An isoleucine near the C-terminus of the target marked the spot where the starting nanobody's CDR2 and CDR3 loops came together. The target was a nucleotidyltransferase domain-containing protein from Bacillota, possibly a single domain of it, and the binder was a VHH. Nothing was measured experimentally: all structures and binding effects were computational predictions.

Target sequence: MSKEVVQVRILELNHILEELRSALCHIFGNKLNHIWLYGSYARGDNDEESDLDILALVDLSKNELAAYRREVSDLSSELDLQYGVLLSIKLQDTETFHRYSDSLPFFQNVIKEGISIV

Starting binder sequence: QVQLQESGGGLVQAGGSLRLSCAASGRTSSIYAMGWFRQAPGKEREFVATVIWTNGLTVYADFVKGRFTLSRDNAKNMVYLQMNSLKPEDTAVYYCGALEEPGGVQQPELVDYWGQGTQVTVSS

A model of the two together, with the target as the first chain:
Amino acid sequence: MSKEVVQVRILELNHILEELRSALCHIFGNKLNHIWLYGSYARGDNDEESDLDILALVDLSKNELAAYRREVSDLSSELDLQYGVLLSIKLQDTETFHRYSDSLPFFQNVIKEGISIV
Amino acid sequence: QVQLQESGGGLVQAGGSLRLSCAASGRTSSIYAMGWFRQAPGKEREFVATVIWTNGLTVYADFVKGRFTLSRDNAKNMVYLQMNSLKPEDTAVYYCGALEEPGGVQQPELVDYWGQGTQVTVSS
């Protein structure tokens, strides 16, 4: 991968994340508690096959979140097509995240190496 | 060891602009992220903006609201903070910080290396 191609993708990464942040704020409003970027992009060891991993913490119950999965999936697909990325958005209720943040390996990893977008 | 040297601070009128620079030297290949933090008198040091070195991901504190832009020059091991539309409440000592490992890009207590700081004063 040439230096020029990497720099173009870097500029698009910041733009993609800002657009994603805005879209999630629109969908969830004041219920959006937090957006975490995690995985290889947060660690800085991503490549062209890496997922862009997002955890959205939402102040809704698990059952209420189910009603948003199609809308968020459509957003993900739209951004994937537009930017050529592998966006992976996980919706998580805030209560469960905080309750198990010390015991579930996935939540521990997000806290350890994740980056807060919101 | 990584050494950080800031420059570009000074006195400016409200609404004005300044550009801060930070040069990294020493074992710079170990840098995961670099960025800017600030500390006003009697306040705790707070996150301003940080960039992940390898992929260019940049995050900003909410109070920035598009007024500051962080950029980098990997070849020179430099980061820059372009500060526009400055307000008196932006008055602080601005510190360059560097991290060697993931985590803590937004938390001053987890920063591995600090510069000596550069004063920014915004007069009304």

Numbering ran sequentially along each chain, with no antibody scheme applied. The isoleucine was target I115, and the site around it took in a helical stretch from I10 to L17, strand residue L37, and the segment from Y41 to N46. Each variant was built on the best design so far, the incumbent, and compared with it.

The first variant combined Y32V in CDR1 with I52M in CDR2. Binder Y32 had hydrogen-bonded to the backbone of target A42 and rested against R43, while binder I52 had lain against target A42 and I115. With both swaps introduced, predicted affinity fell sharply, and the starting design stayed. No reliable pose emerged. Valine lacks tyrosine's reach and hydroxyl, but the pairing left the blame unassigned.

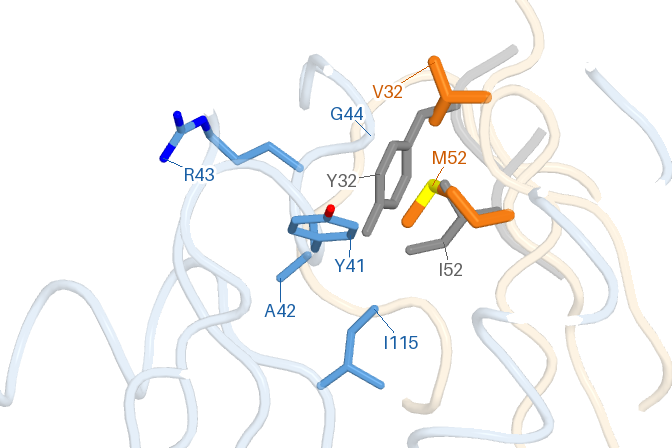
Binder swaps I52M and Y32V near target A42, R43 and I115, with old side chains gray, new ones orange and target residues blue. The close-ups each come from a single predicted structure, whose polar contacts are dashed; some don't hold up in repeat predictions, and the text doesn't count them.

L57I altered a CDR2 leucine that had touched target L17 and L37. Within the binder, the change increased predicted affinity, and this variant became the incumbent. I57 kept both partners and added target L13 and Y41, while binder N55 lost its own contact with L13. Moving the branch closer to the backbone probably suited the shape of this hydrophobic patch.

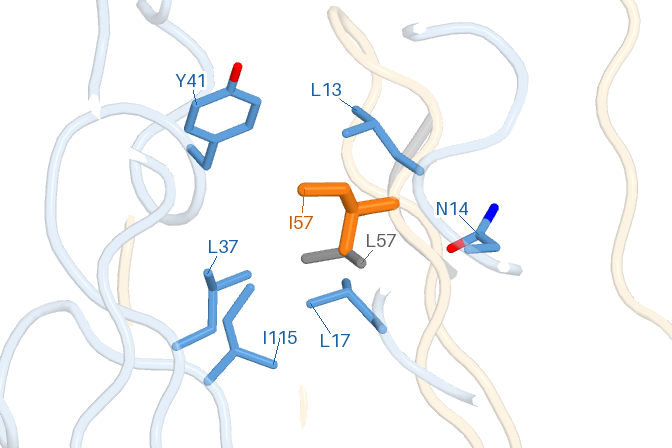
Binder swap L57I with target L13, L17, L37 and Y41.

Y32T came together with N55Y. Binder Y32 had held target A42 and R43, and the CDR2 residue N55 had hydrogen-bonded to target N46 and the backbone of Y41. The affinity prediction for the pair pointed steeply down, and neither swap was kept. The complex could not be modelled with confidence. A short threonine and a bulky tyrosine might each have broken hydrogen bonds to the same target segment.

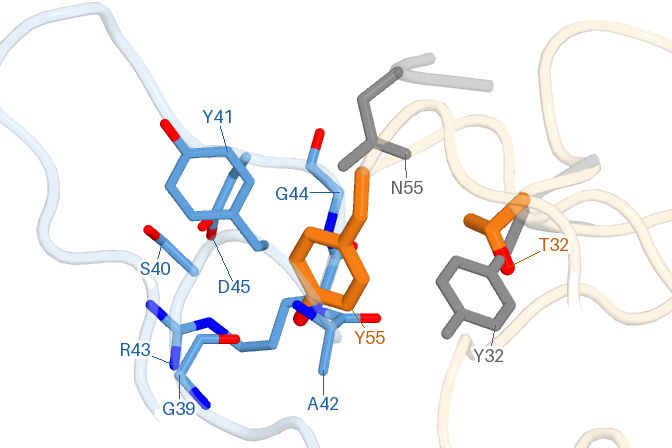
Binder swaps N55Y and Y32T, laid onto the incumbent's pose, near target Y41, A42 and R43.

W53V replaced a CDR2 tryptophan that had no consistent contact with the target. The swap amounted to an upgrade in predicted binding and joined L57I in the incumbent. V53 made no lasting contact either, so the contacts did not explain the gain. An effect on the shape of the loop, between binder I52 and T54, was one possibility.

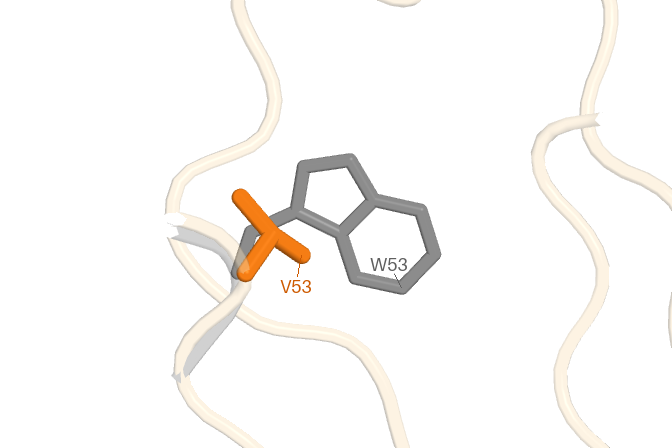
Binder swap W53V, with no target residue close enough to draw.

Q107S shortened a CDR3 glutamine that had not engaged the target in any sustained way. It appeared to have essentially no effect on predicted binding, and the incumbent stood. S107 also stayed clear of the target, as might be expected of one polar residue replacing another outside the interface.

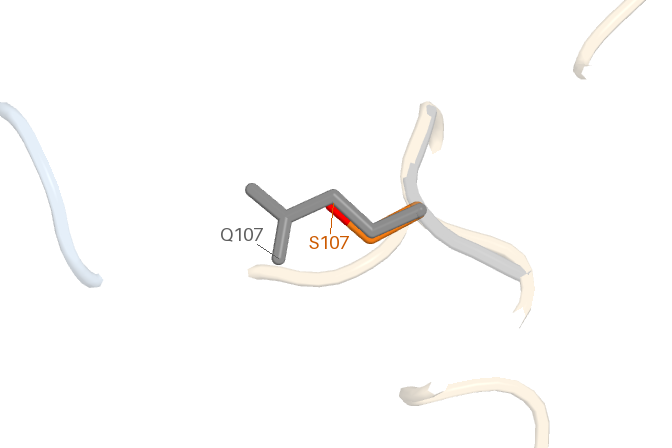
Binder swap Q107S, with no target residue near enough to show.

The next variant put side chains on two binder glycines, through G56T in CDR2 and G103Y in CDR3. The backbone of G56 had hydrogen-bonded to target N14, and G103 had only grazed target K112 and E113. The takeaway was that predicted binding deteriorated badly, so both glycines stayed. T56 retained the bond to N14 and Y103 settled against K112, leaving no obvious cause in the contacts. Glycine permits backbone angles that other residues resist, so either loop may have been strained.

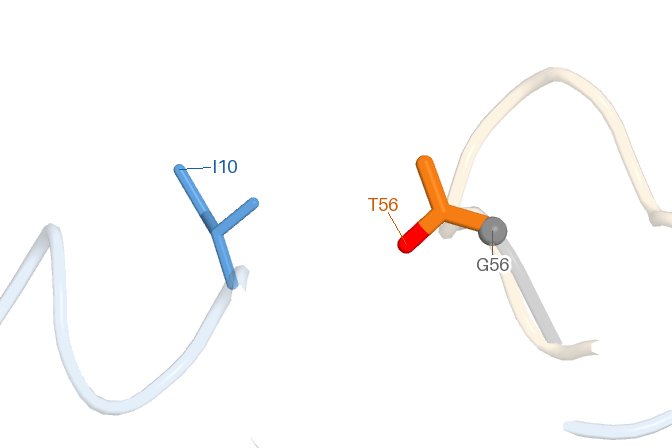
Binder swap G56T beside target I10.

I52L was paired with Q106L. Binder I52 had sat against target A42 and I115, and Q106 in CDR3 had both touched target S116 and hydrogen-bonded to its backbone. With the two leucines introduced, computed affinity dropped a long way, and the pair was discarded. L52 kept the same partners, whereas L106 still touched S116 but had no amide to form the hydrogen bond. That loss was a plausible cause, although a poorer fit at 52 could not be excluded.

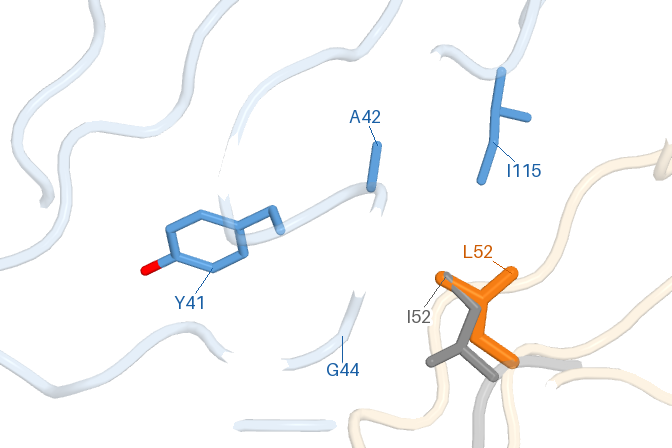
Binder swap I52L with target Y41, A42, G44 and I115.

E101R was tried together with Q107S, both at CDR3 positions that lacked a stable target contact. Within the binder, the double change raised predicted affinity, and both swaps were carried forward alongside W53V and L57I. Neither new side chain gained a regular partner, so the contacts offered no explanation. Because Q107S alone had been neutral on the same incumbent, E101R was the likelier contributor, though it was not tested by itself. The charge reversal might have acted through longer-range electrostatics or the conformation of CDR3.

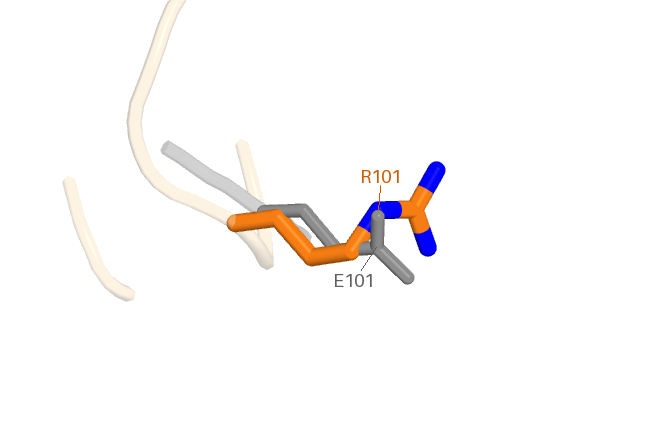
Binder swap E101R, with no target residue within drawing range.

I52Y placed an aromatic ring where the binder's isoleucine had met target A42 and I115. Predicted affinity registered a large fall, and the incumbent held. Y52 touched I115 but no longer A42. Binder I57 gained a contact with I115, and binder G104 formed a backbone-to-backbone hydrogen bond with target G114. However, binder Y32 came off target R43, T54 lost its bond to the backbone of target G44, and N55 lost its bond to target N46. The ring seemed too large for the space, shifting the binder off its polar anchors.

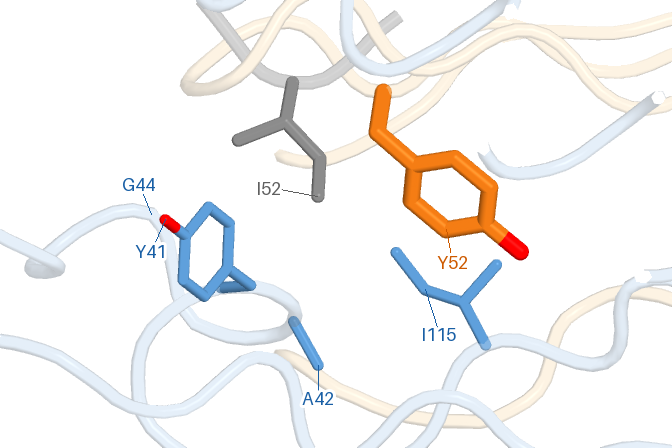
Binder swap I52Y with target Y41, A42, G44 and I115.

V105A trimmed a CDR3 valine that had leaned on target I115. It could be thought of as a neutral swap for predicted binding, and it was not adopted. A105 no longer made steady contact with the target. The valine's contribution was evidently small, perhaps because binder I52 and V59 also covered I115.

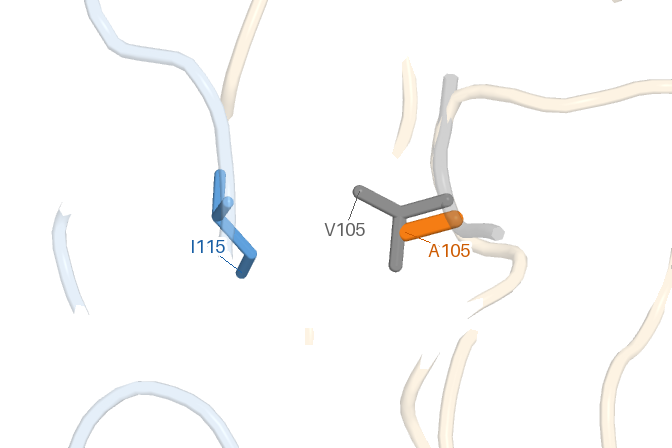
Binder swap V105A beside target I115.

Y32F and G56D were made together. Binder Y32 had bonded to the backbone of target A42 and lain along R43, and the backbone of binder G56 had bonded to target N14. The pair appeared to impair predicted binding severely and was dropped. There was no trustworthy pose to inspect. Phenylalanine kept the ring but lacked the hydroxyl, while aspartate added bulk and charge at a glycine, and either could have been responsible.

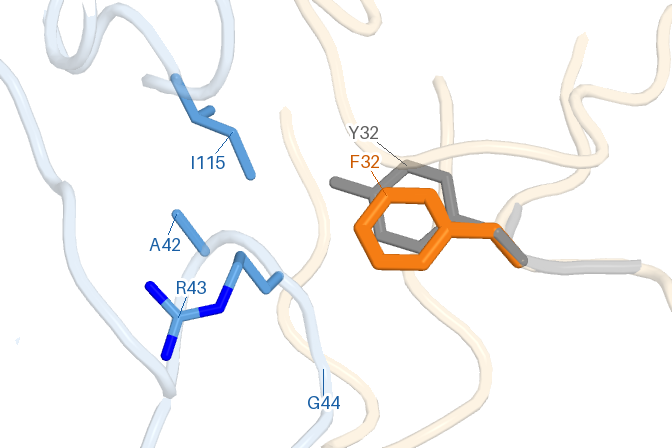
Binder swap Y32F, laid onto the incumbent's pose, near target A42, R43, G44 and I115.

Another variant joined I57Y with G103R. Binder I57 had nestled among target L13, L17, L37 and Y41, while G103 had brushed target K112 and E113. The upshot was a far weaker binding prediction, which left the incumbent in place. The variant's placement on the target was uncertain. Tyrosine may have overfilled a patch suited to aliphatic side chains, but the arginine could also have disturbed CDR3.

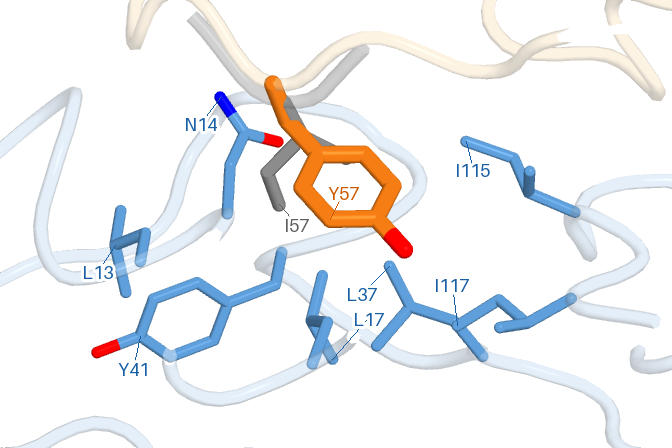
Binder swap I57Y, laid onto the incumbent's pose, with target L13, L17, L37 and Y41.

I52M was then made alone, at the binder position that bridged target A42 and I115. With methionine introduced, predicted affinity fell, clearly but less drastically than with tyrosine, and isoleucine stayed. M52 reached the same partners, so lost contacts were not the explanation. A compact, β-branched side chain probably fitted more snugly than a long, flexible one, a reading consistent with the leucine and tyrosine variants.

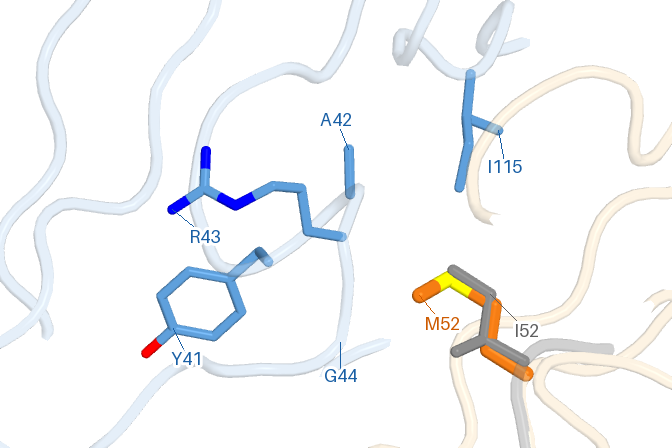
Binder swap I52M with target A42, R43 and I115.

Y32E put an acid in place of the CDR1 tyrosine that had engaged target R43 and the backbone of A42. The change greatly decreased the binder's predicted affinity and was not retained. E32 lost the hydrogen bond and made only glancing contact with R43, despite their opposite charges. A backbone carbonyl needs a donor, which a charged glutamate cannot supply. The position seemed to need tyrosine's hydroxyl at the end of a long, flat side chain, something valine, threonine and phenylalanine had also lacked.

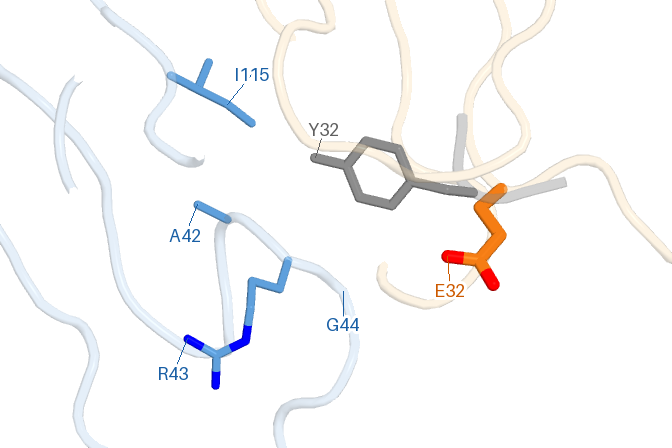
Binder swap Y32E with target A42, R43, G44 and I115.

I57N introduced an amide where the binder's isoleucine had contacted target L13, L17, L37 and Y41. The affinity prediction swung far downward, and I57 remained. No dependable model of the complex resulted. Asparagine is not far from leucine or isoleucine in size, so the likely problem was polarity: burying an amide among hydrophobic side chains strips away its water and offers little in return.

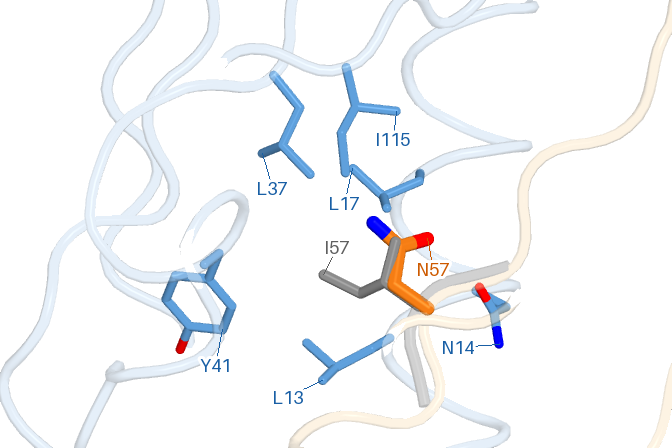
Binder swap I57N, laid onto the incumbent's pose, with target L13, L17, L37 and Y41.

T58D and V59D set two acids side by side at the end of CDR2. The backbone of binder T58 had hydrogen-bonded to target N14, and V59 had rested on target I115. The pair amounted to a major downgrade in predicted binding, and the incumbent was unchanged. The binder took up a different pose, with D58 making no persistent contact and D59 just skimming target H98 and R99. Negative charge beside a hydrophobic surface probably disfavored the original arrangement, though the two swaps were not separated.

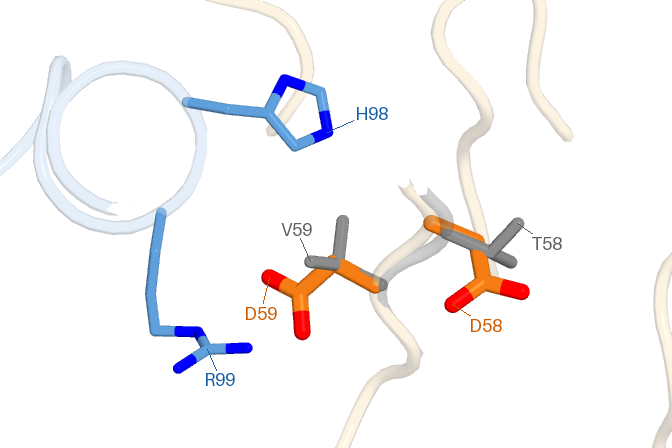
Binder swaps V59D and T58D near target H98 and R99, with the old binder laid onto the new pose.

The best design overall carried W53V, L57I, E101R and Q107S. It was predicted to bind far better than the starting nanobody, with a confidently modelled interface. Of the swapped residues, only I57 consistently touched the target. Binder P102, which had lain against target R43 from the start, now reached E113 as well.

Final binder sequence: QVQLQESGGGLVQAGGSLRLSCAASGRTSSIYAMGWFRQAPGKEREFVATVIVTNGITVYADFVKGRFTLSRDNAKNMVYLQMNSLKPEDTAVYYCGALERPGGVQSPELVDYWGQGTQVTVSS

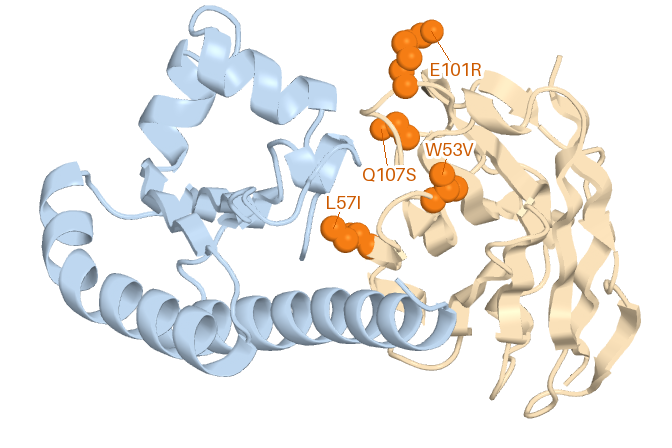
The whole final complex, with the target pale blue, the binder pale orange and the side chains that differ from the start as orange spheres.

For this target, the predictions favored branched aliphatic side chains at the center of the interface: isoleucine at binder 57 against target L13, L17, L37 and Y41, and isoleucine at binder 52 against A42 and I115. Around them they favored keeping the hydrogen bonds, with binder Y32 to target A42, T54 to G44, N55 to Y41 and N46, the backbone of G56 and T58 to N14, and Q106 to S116. Binder Y32 had the most direct support, since the others were changed only in pairs or not at all. Binder positions 105 and 107 tolerated smaller residues, and valine at 53 and arginine at 101 (with S107) were favored without direct contact. The predictions argued against methionine or tyrosine at 52, a polar residue at 57 and replacing Y32, and, on the evidence of paired swaps only, against acids at 58 and 59 or side chains on the glycines at 56 and 103.